Edits to a minibinder against a bacterial nitroreductase

The target was a bacterial nitroreductase.

Target sequence: MTSATDLHGAPHVARYLETDGEDGFYWRNGTTILILFTTGRKSGEERSHALIFREHGNAYLVVASKGGTDAPPAWFVNLQADPSVEVQIKGERFRATARVATSAEKPEMWAKMTEVWPDYDEYQKKTDREIPVVVLERA

Starting binder sequence: QHQQQQQEIEEMQRLFNELLQELREVIERKKQRKALRQRLAASAQNQEDKAQVARLADQEDEDDDEIEDIQAMLRWIYYRYLAQ

Co-folded model of the target and the binder:
């Protein structure tokens, strides 16, 4: 059986939800994971993703990098169409509102994310798109 | 200590190989999903068919994301553990 720290994508989400994050909350390089639930903008159905996050005040930060490609990840497009999302951290699932960090907020928030995953800076170098930080606020 | 470092490299090599296989599987899954969506879109005449087309379109976008995520993980493992 593969450890959740070696998983990604849908298998990672499944293990996380099955164990209330006891397997899957901690991930590679000491990062921590939340599950983001968005509404698929084409189907209207729930989609879920395991994402590296950091706390910032009472909010949670995630990065919409897609490895430095020019296109945003599907979950980012989903939450722009419907910012009413749900988040699960360990065993707690709650409603949240998603928003993109403002230009004033982004430098500090970006620095916080690069502390745990420095490769975000390398991803930014690969694209002319300004990679967003998404702020998840409890609803 | 040296044994711990060698064990970690061996674990990362195993993970790298598993991710390569997974990458092939995701690419094939996207191909099959796209073919199904195109077939259903050509014959869609009711709301259920249209819903399935939309569901497949969402899933294909996520397949694209997964392909990019796997490729990023492959690069991460390679540069940190496997390149000599």
């Amino acid at each position: 059986m593969t450890s959740a720290t070696d998983l990604h994508g849908a298998p990672h989400v499944a293990r996380y939800l099955e164990t209330d994050g006891e397997d899957g909350f901690y991930w590679r390089n000491g990062t921590t994971i939340l599950i983001l639930f968005t509404t698929g903008r084409k189907s209207g159905e729930e989609r879920s993703h395991a994402l590296i996050f950091r706390e910032h005040g009472n909010a949670y930060l995630v990065v919409a990098s897609k490895g430095g490609t020019d296109a945003p990840p599907a979950w980012f497009v989903n939450l722009q169409a419907d910012p009413s999302v749900e988040v699960q951290i360990k065993g707690e699932r709650f409603r949240a509102t998603a928003r993109v960090a403002t230009s004033a907020e982004k430098p500090e928030m970006w620095a916080k994310m690069t502390e745990v995953w420095p490769d975000y800076d390398e991803y930014q170098k690969k694209t002319d798109r300004e990679i967003p930080v998404v702020v998840l606020e409890r609803a | 200590q040296h044994q711990q470092q060698q064990q970690e490299i061996e674990e990362m090599q195993r993970l790298f190989n598993e991710l390569l296989q997974e990458l092939r599987e995701v690419i094939e899954r996207k191909k099959q999903r796209k073919a199904l969506r195109q077939r259903l879109a050509a014959s869609a005449q009711n709301q259920e068919d249209k819903a399935q087309v939309a569901r497949l379109a969402d899933q294909e976008d996520e397949d694209d994301d997964e392909i990019e995520d796997i490729q990023a993980m492959l690069r991460w493992i390679y540069y940190r553990y496997l390149a000599q």

All structures and binding outcomes described here were computed predictions, not measurements.

The first edit was Glu62Asp, in the binder's second helix, where the glutamate lay against target Arg47 and His49 and formed a salt bridge with the arginine. It was predicted to be binding-neutral and was not kept. Asp62 retained the salt bridge and hydrogen-bonded to His49, suggesting that either acid could serve this site.

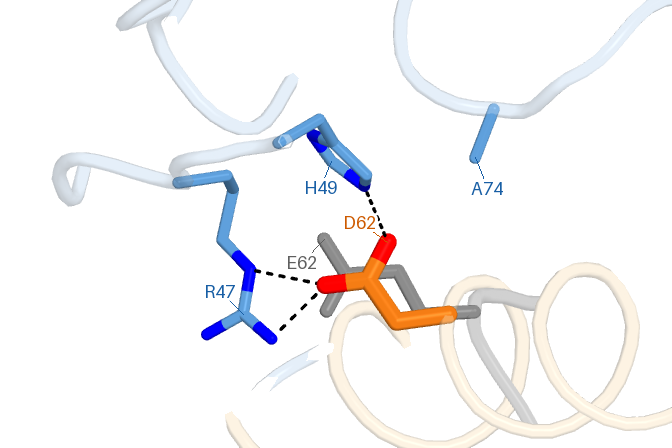
Glu62Asp beside target Arg47 and His49, with the old side chain in gray, the new one in orange and target residues in blue. These views use one predicted model apiece and draw its polar contacts as dashes; the discussion ignores those that don't recur across predictions.

Asp65Ser replaced a second-helix residue that rested against target Lys66 and Pro73, paired with the lysine's charge and hydrogen-bonded to the backbone of Ala74. In the modelled complex, this variant bound far less favorably than the starting design. It could not be placed reliably on the target, probably because serine lacked the charge and reach to maintain those interactions.

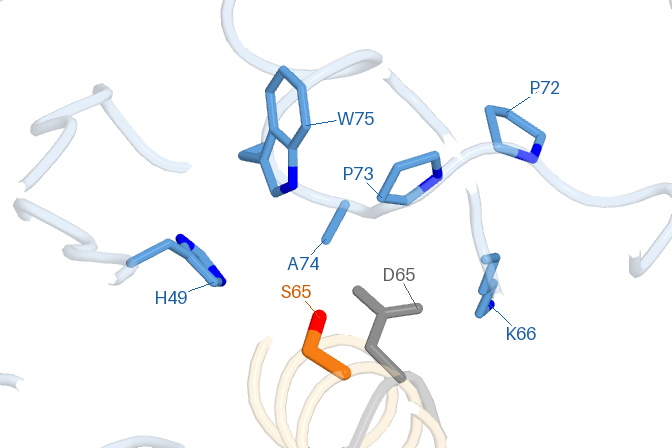
Asp65Ser with target Lys66, Pro73 and Ala74.

Asp65Phe put an aromatic ring in place of the same aspartate, beside target Lys66, Pro73 and Ala74. This form was predicted to perform far worse than the starting design, and its position on the target was also uncertain. The rejection of both a small polar residue and a large nonpolar one pointed to a need for the carboxylate.

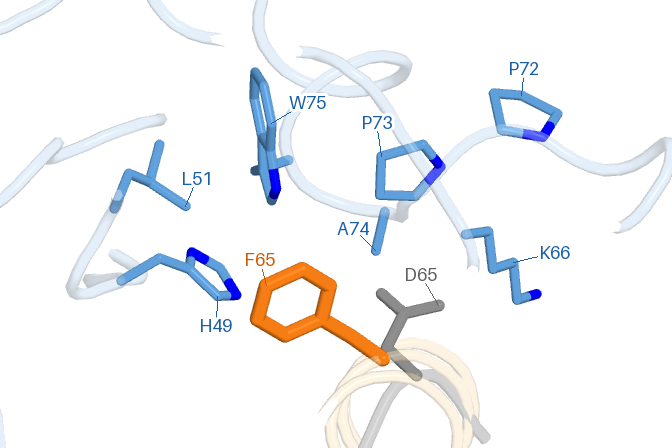
Asp65Phe among target His49, Lys66, Pro73 and Ala74.

Arg55Asn removed a second-helix arginine that lay along target Glu45 and formed a salt bridge with it. Predicted binding was impaired, and the edit was dropped. Asn55 hydrogen-bonded to target Arg47 instead, and binder Asp58 gained a salt bridge to that arginine. These contacts apparently did not make up for the lost pairing with Glu45.

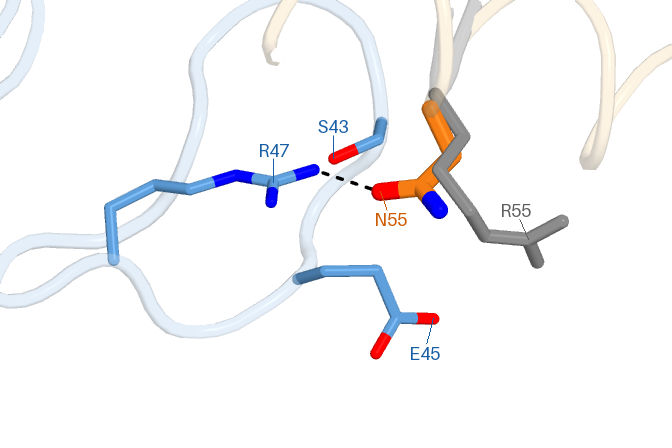
Arg55Asn with target Glu45 and Arg47.

Leu15Phe/Asn17Gly altered the binder's first helix, where Leu15 grazed target Arg28 and Asn17 had no consistent contact. Introduced into the starting design, the pair did not alter predicted binding and was set aside. Phe15 rested against target Asp6 and Arg28, while Gly17 stayed out of contact, so the added surface brought no evident net benefit.

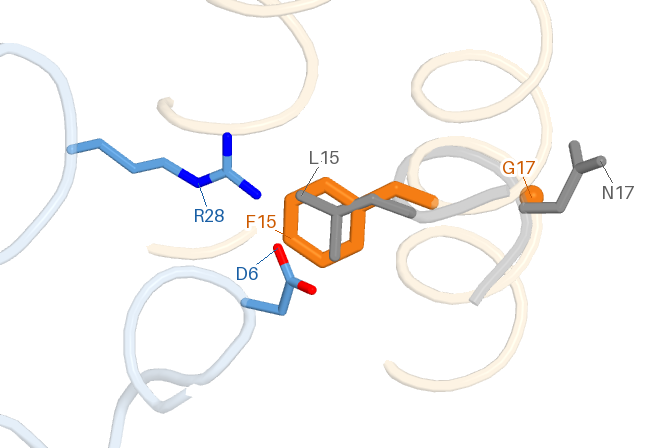
Leu15Phe/Asn17Gly with target Asp6 and Arg28.

Tyr79Arg changed a residue near the end of the second helix that had no lasting contact with the target. The model estimated that it boosted binding, and this variant became the best design so far. Arg79 formed a salt bridge with Asp119 on a target helix, and binder Asp65 gained contact with target Ala74. The likely benefit was that a long, positive side chain reached an acid the tyrosine had left unused.

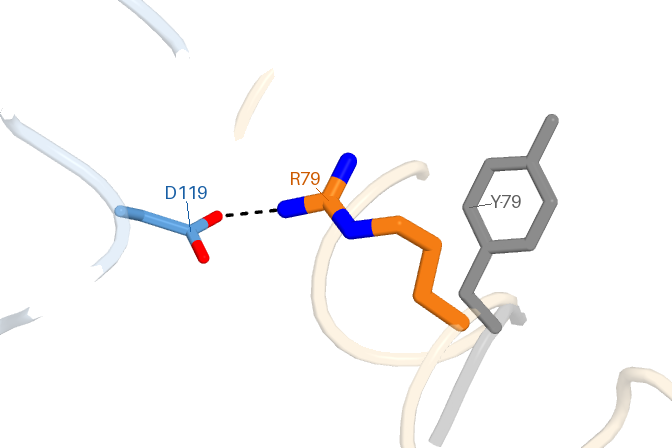
Tyr79Arg with target Asp119.

Met73Arg replaced a second-helix methionine nestled against target His8 and Trp27. The edit was a large predicted loss for binding and was discarded. No dependable binding arrangement emerged. Enclosing a charge against these rings was probably costly where the nonpolar methionine had fitted well.

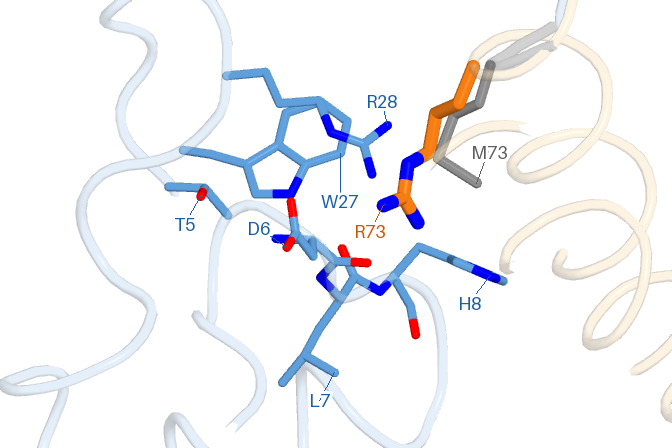
Met73Arg, overlaid on the earlier design's pose, with target His8 and Trp27.

Asp58Glu/Asp61Tyr changed two second-helix acids facing a target loop. Asp58 had touched Gly40 and Lys42 and hydrogen-bonded to the Ser43 side chain and the backbone of Lys42 and Ser43, while Asp61 had formed salt bridges with Arg41 and Lys42 in the starting design. In the computed complex, the variant bound far less favorably than the best design so far, and its placement was unresolved. Lengthening residue 58 may have disrupted closely spaced hydrogen bonds, and tyrosine removed a charge, but the two effects could not be separated.

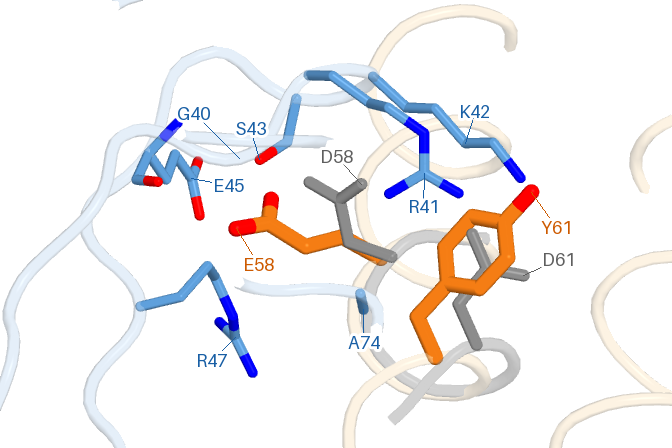
Asp58Glu/Asp61Tyr, overlaid on the earlier design's pose, with target Gly40, Arg41, Lys42 and Ser43.

Ala57Gly/Glu62Asp shortened two second-helix residues: Ala57, which touched target Lys42, and Glu62, which paired with target Arg47. This form was predicted to perform better than the best design so far, and both edits were carried forward. Gly57 only brushed Lys42, while Asp62 kept the salt bridge and added a hydrogen bond to target His49. Glu62Asp alone had been neutral in the starting design, and Ala57Gly was never tried alone, so the gain could not be assigned to either.

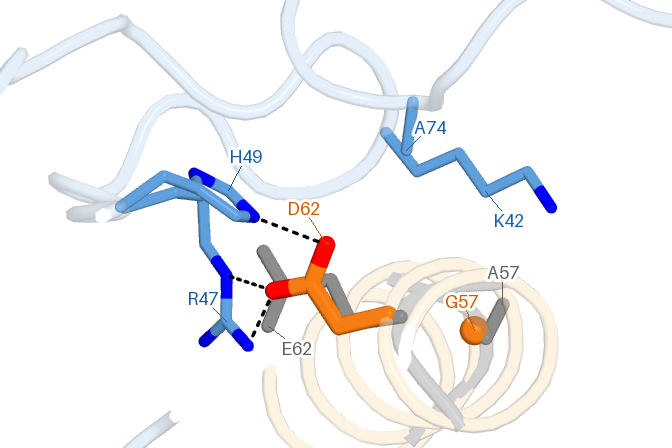
Ala57Gly/Glu62Asp with target Lys42, Arg47 and His49.

Trp76Gly removed a large second-helix side chain that lay against target Arg28, Asn29 and Trp117. Predicted binding was improved, and the variant became the best design so far. Gly76 made only glancing contact with target Asp119, but its neighbors gained interactions: binder Arg75 met target Lys126, Arg79 met Glu122, and Arg80 formed a salt bridge with Asp119. Binder Leu15, Leu19 and Asp65 lost contact with target Asp6, His8 and Ala74, respectively. Removing the bulky ring may have let the end of the helix settle against the target's acidic patch.

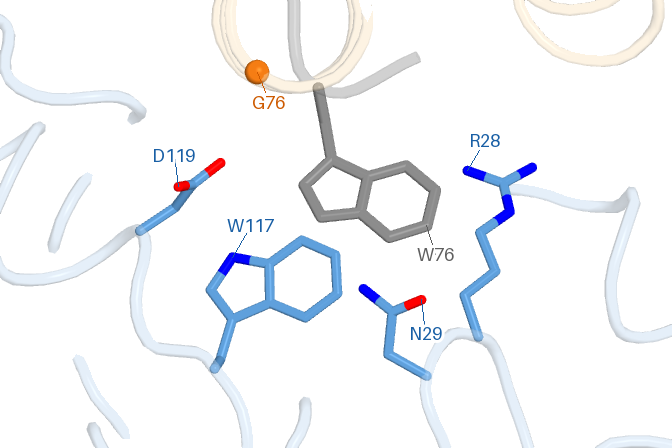
Trp76Gly with target Arg28, Asn29, Trp117 and Asp119.

Lys31Ala/Met73Phe combined an edit at a first-helix lysine that made no regular target contact with one at the methionine touching target His8 and Trp27. Swapped into the best design so far, the pair left predicted binding about the same and was not retained. Ala31 remained out of contact, while Phe73 preserved the methionine's contacts and also reached target Trp117. Unlike arginine, phenylalanine was uncharged and nonpolar, which probably suited this aromatic patch.

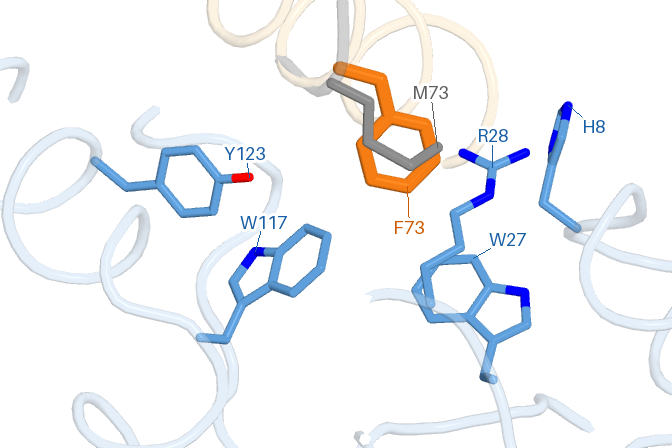
Met73Phe with target His8, Trp27 and Trp117.

Glu18Trp replaced a first-helix glutamate that sat near the like charge of target Asp6. The model estimated that it greatly diminished binding, and it was rejected. The binder shifted on the target, with Trp18 lying against target Pro11. Any relief of charge repulsion was apparently outweighed, perhaps because the large ring favored a placement that suited the rest of the interface poorly.

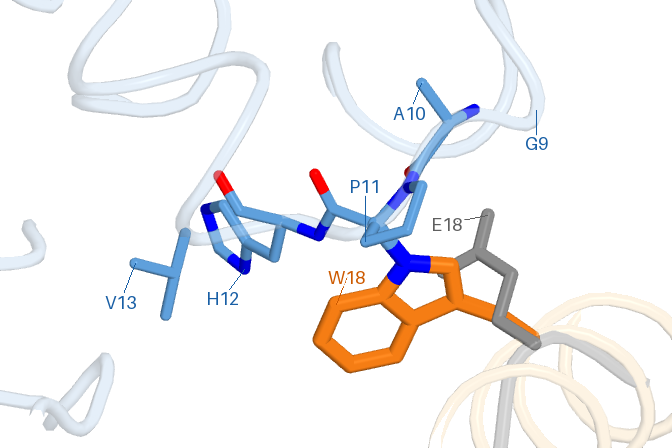
Glu18Trp with target Gly9, Pro11 and His12, the earlier binder overlaid on the variant's pose.

Glu68Asp shortened a second-helix acid that rested against Lys66 and Thr69 in a target loop. The edit was binding-neutral in the prediction and was not adopted. Asp68 kept both contacts and formed a salt bridge with Lys66, and binder Asp65 regained contact with target Ala74. The new bridge may have added little because Asp65 already paired with that lysine.

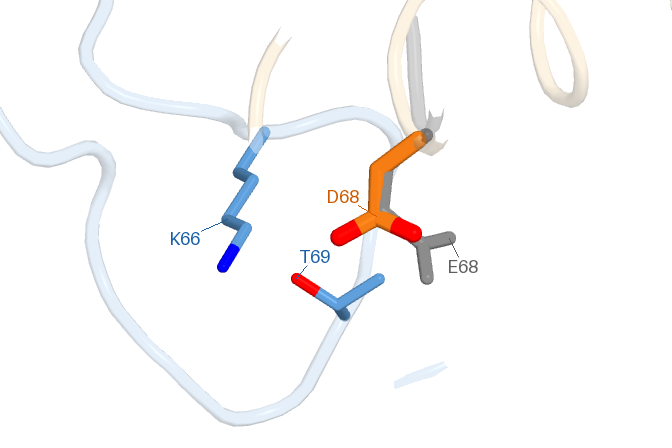
Glu68Asp with target Lys66 and Thr69.

Leu15Phe/Gln59Glu changed the first-helix leucine, now resting on target Arg28, and a second-helix glutamine that skimmed target Arg47. In the modelled complex, the variant bound about as favorably as the best design so far, which stayed in place. Phe15 still touched Arg28, and binder Asp58 gained contact with Arg47. Glu59 remained at the fringe of that arginine, probably too loosely engaged for its charge to help.

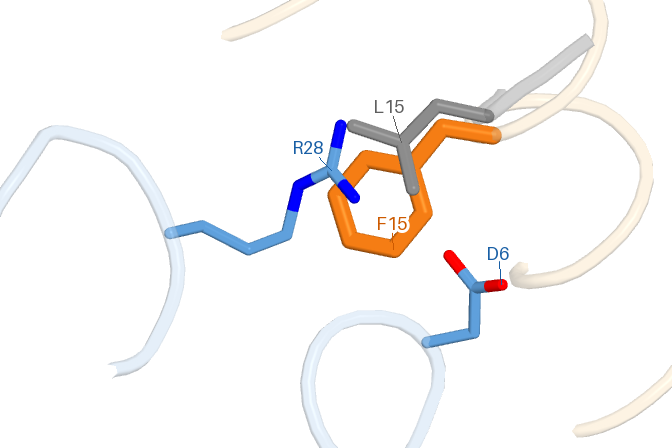
Leu15Phe with target Asp6 and Arg28.

Arg79Lys exchanged the binder arginine that formed a salt bridge with target Asp119 and lay against Glu122. This form was predicted to perform on a par with the best design so far, and arginine was retained. Lys79 paired with Glu122 instead, while binder Glu11 came near the like charge of target Asp6. Position 79 appeared to benefit from a positive charge, with some freedom in which acid it met.

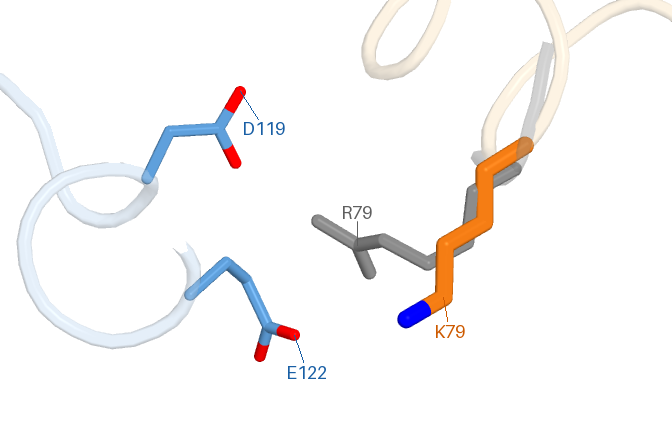
Arg79Lys with target Asp119 and Glu122.

Glu11Asp/Glu68Asp shortened a first-helix glutamate with no persistent contact, along with the glutamate beside target Lys66 and Thr69. Predicted binding was essentially unchanged, and neither edit was kept. Asp11 stayed clear of the target and Asp68 again formed a salt bridge with Lys66, consistent with the result for Glu68Asp alone.

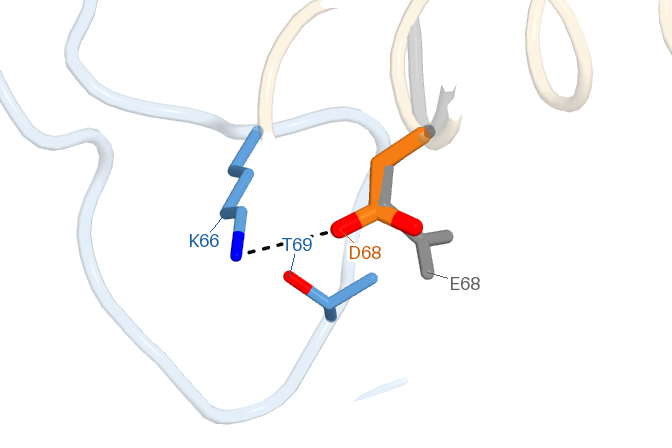
Glu68Asp with target Lys66 and Thr69.

Glu11Trp/Ala54Gly enlarged the same unengaged glutamate and trimmed a second-helix alanine that touched target Ser43. Placed in the best design so far, the pair did not appreciably alter predicted binding and was left out. Trp11 found no stable partner, and Gly54 made only faint contact with target Lys42 and Ser43. Binder Asp58 gained contact with target Arg47, while binder Met73 lost contact with target Trp27. Neither edited position appeared critical.

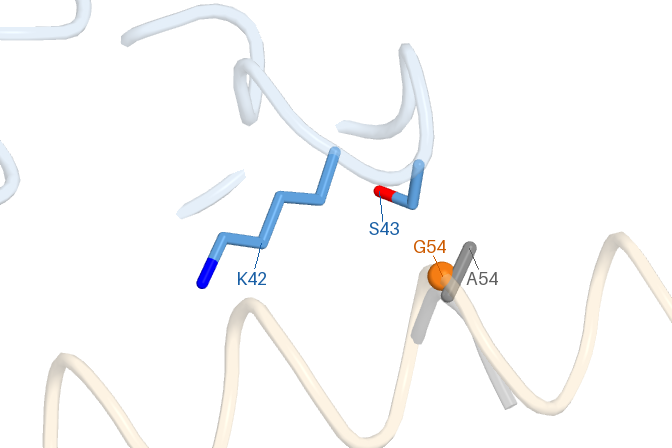
Ala54Gly with target Lys42 and Ser43.

Met73Phe was then tried alone at the binder methionine contacting target His8 and Trp27. The model estimated that it did not change binding, and methionine was kept. Phe73 again touched both residues and reached target Trp117, suggesting that the patch accepted either nonpolar side chain without rewarding the extra contact.

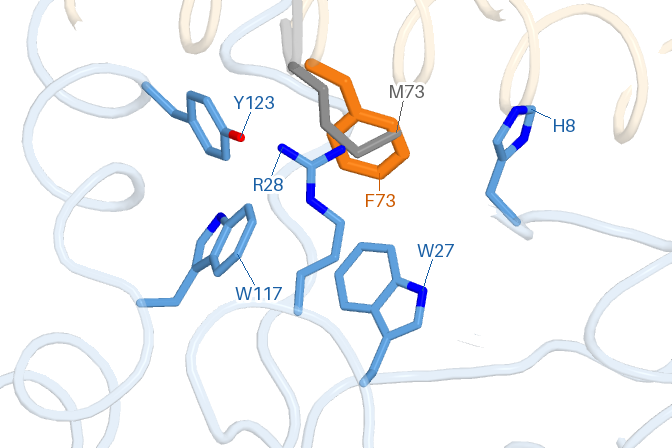
Met73Phe with target His8, Trp27 and Trp117.

The best design overall carried Ala57Gly/Glu62Asp/Trp76Gly/Tyr79Arg. It was predicted to bind far better than the starting design, and its interface was modelled with confidence.

Final binder sequence: QHQQQQQEIEEMQRLFNELLQELREVIERKKQRKALRQRLAASAQNQEDKAQVARLGDQEDDDDDEIEDIQAMLRGIYRRYLAQ

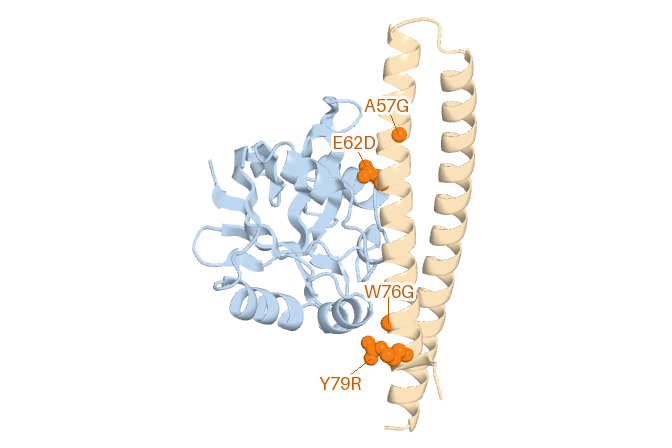
The final complex, with the target in pale blue, the binder in pale orange and side chains that differ from the start as orange spheres.

Overall, the predictions favored a second helix whose charges complemented the target's. Binder Asp65, against target Lys66 and the Ala74 backbone, tolerated neither replacement tried. Asp58 and Asp61, facing the target's Lys42 loop, were best left in place, although they were only changed together. Either acid served at position 62, opposite target Arg47, and at position 68, opposite Lys66. Positive residues were favored where the target was acidic: arginine at 55 for Glu45, and arginine or lysine at 79 for Asp119 and Glu122, with binder Arg80 also reaching Asp119.

Position 73 called for a nonpolar side chain, methionine or phenylalanine, against target His8 and Trp27. Glycine was preferred to tryptophan at 76 and was accepted at 57 alongside Asp62. The predictions argued against removing the charge at 55 or 65, changing 58 and 61 together to glutamate and tyrosine, and placing arginine at 73 or tryptophan at 18. Variants that added bulk at 11, 15 or 73 brought no predicted gain.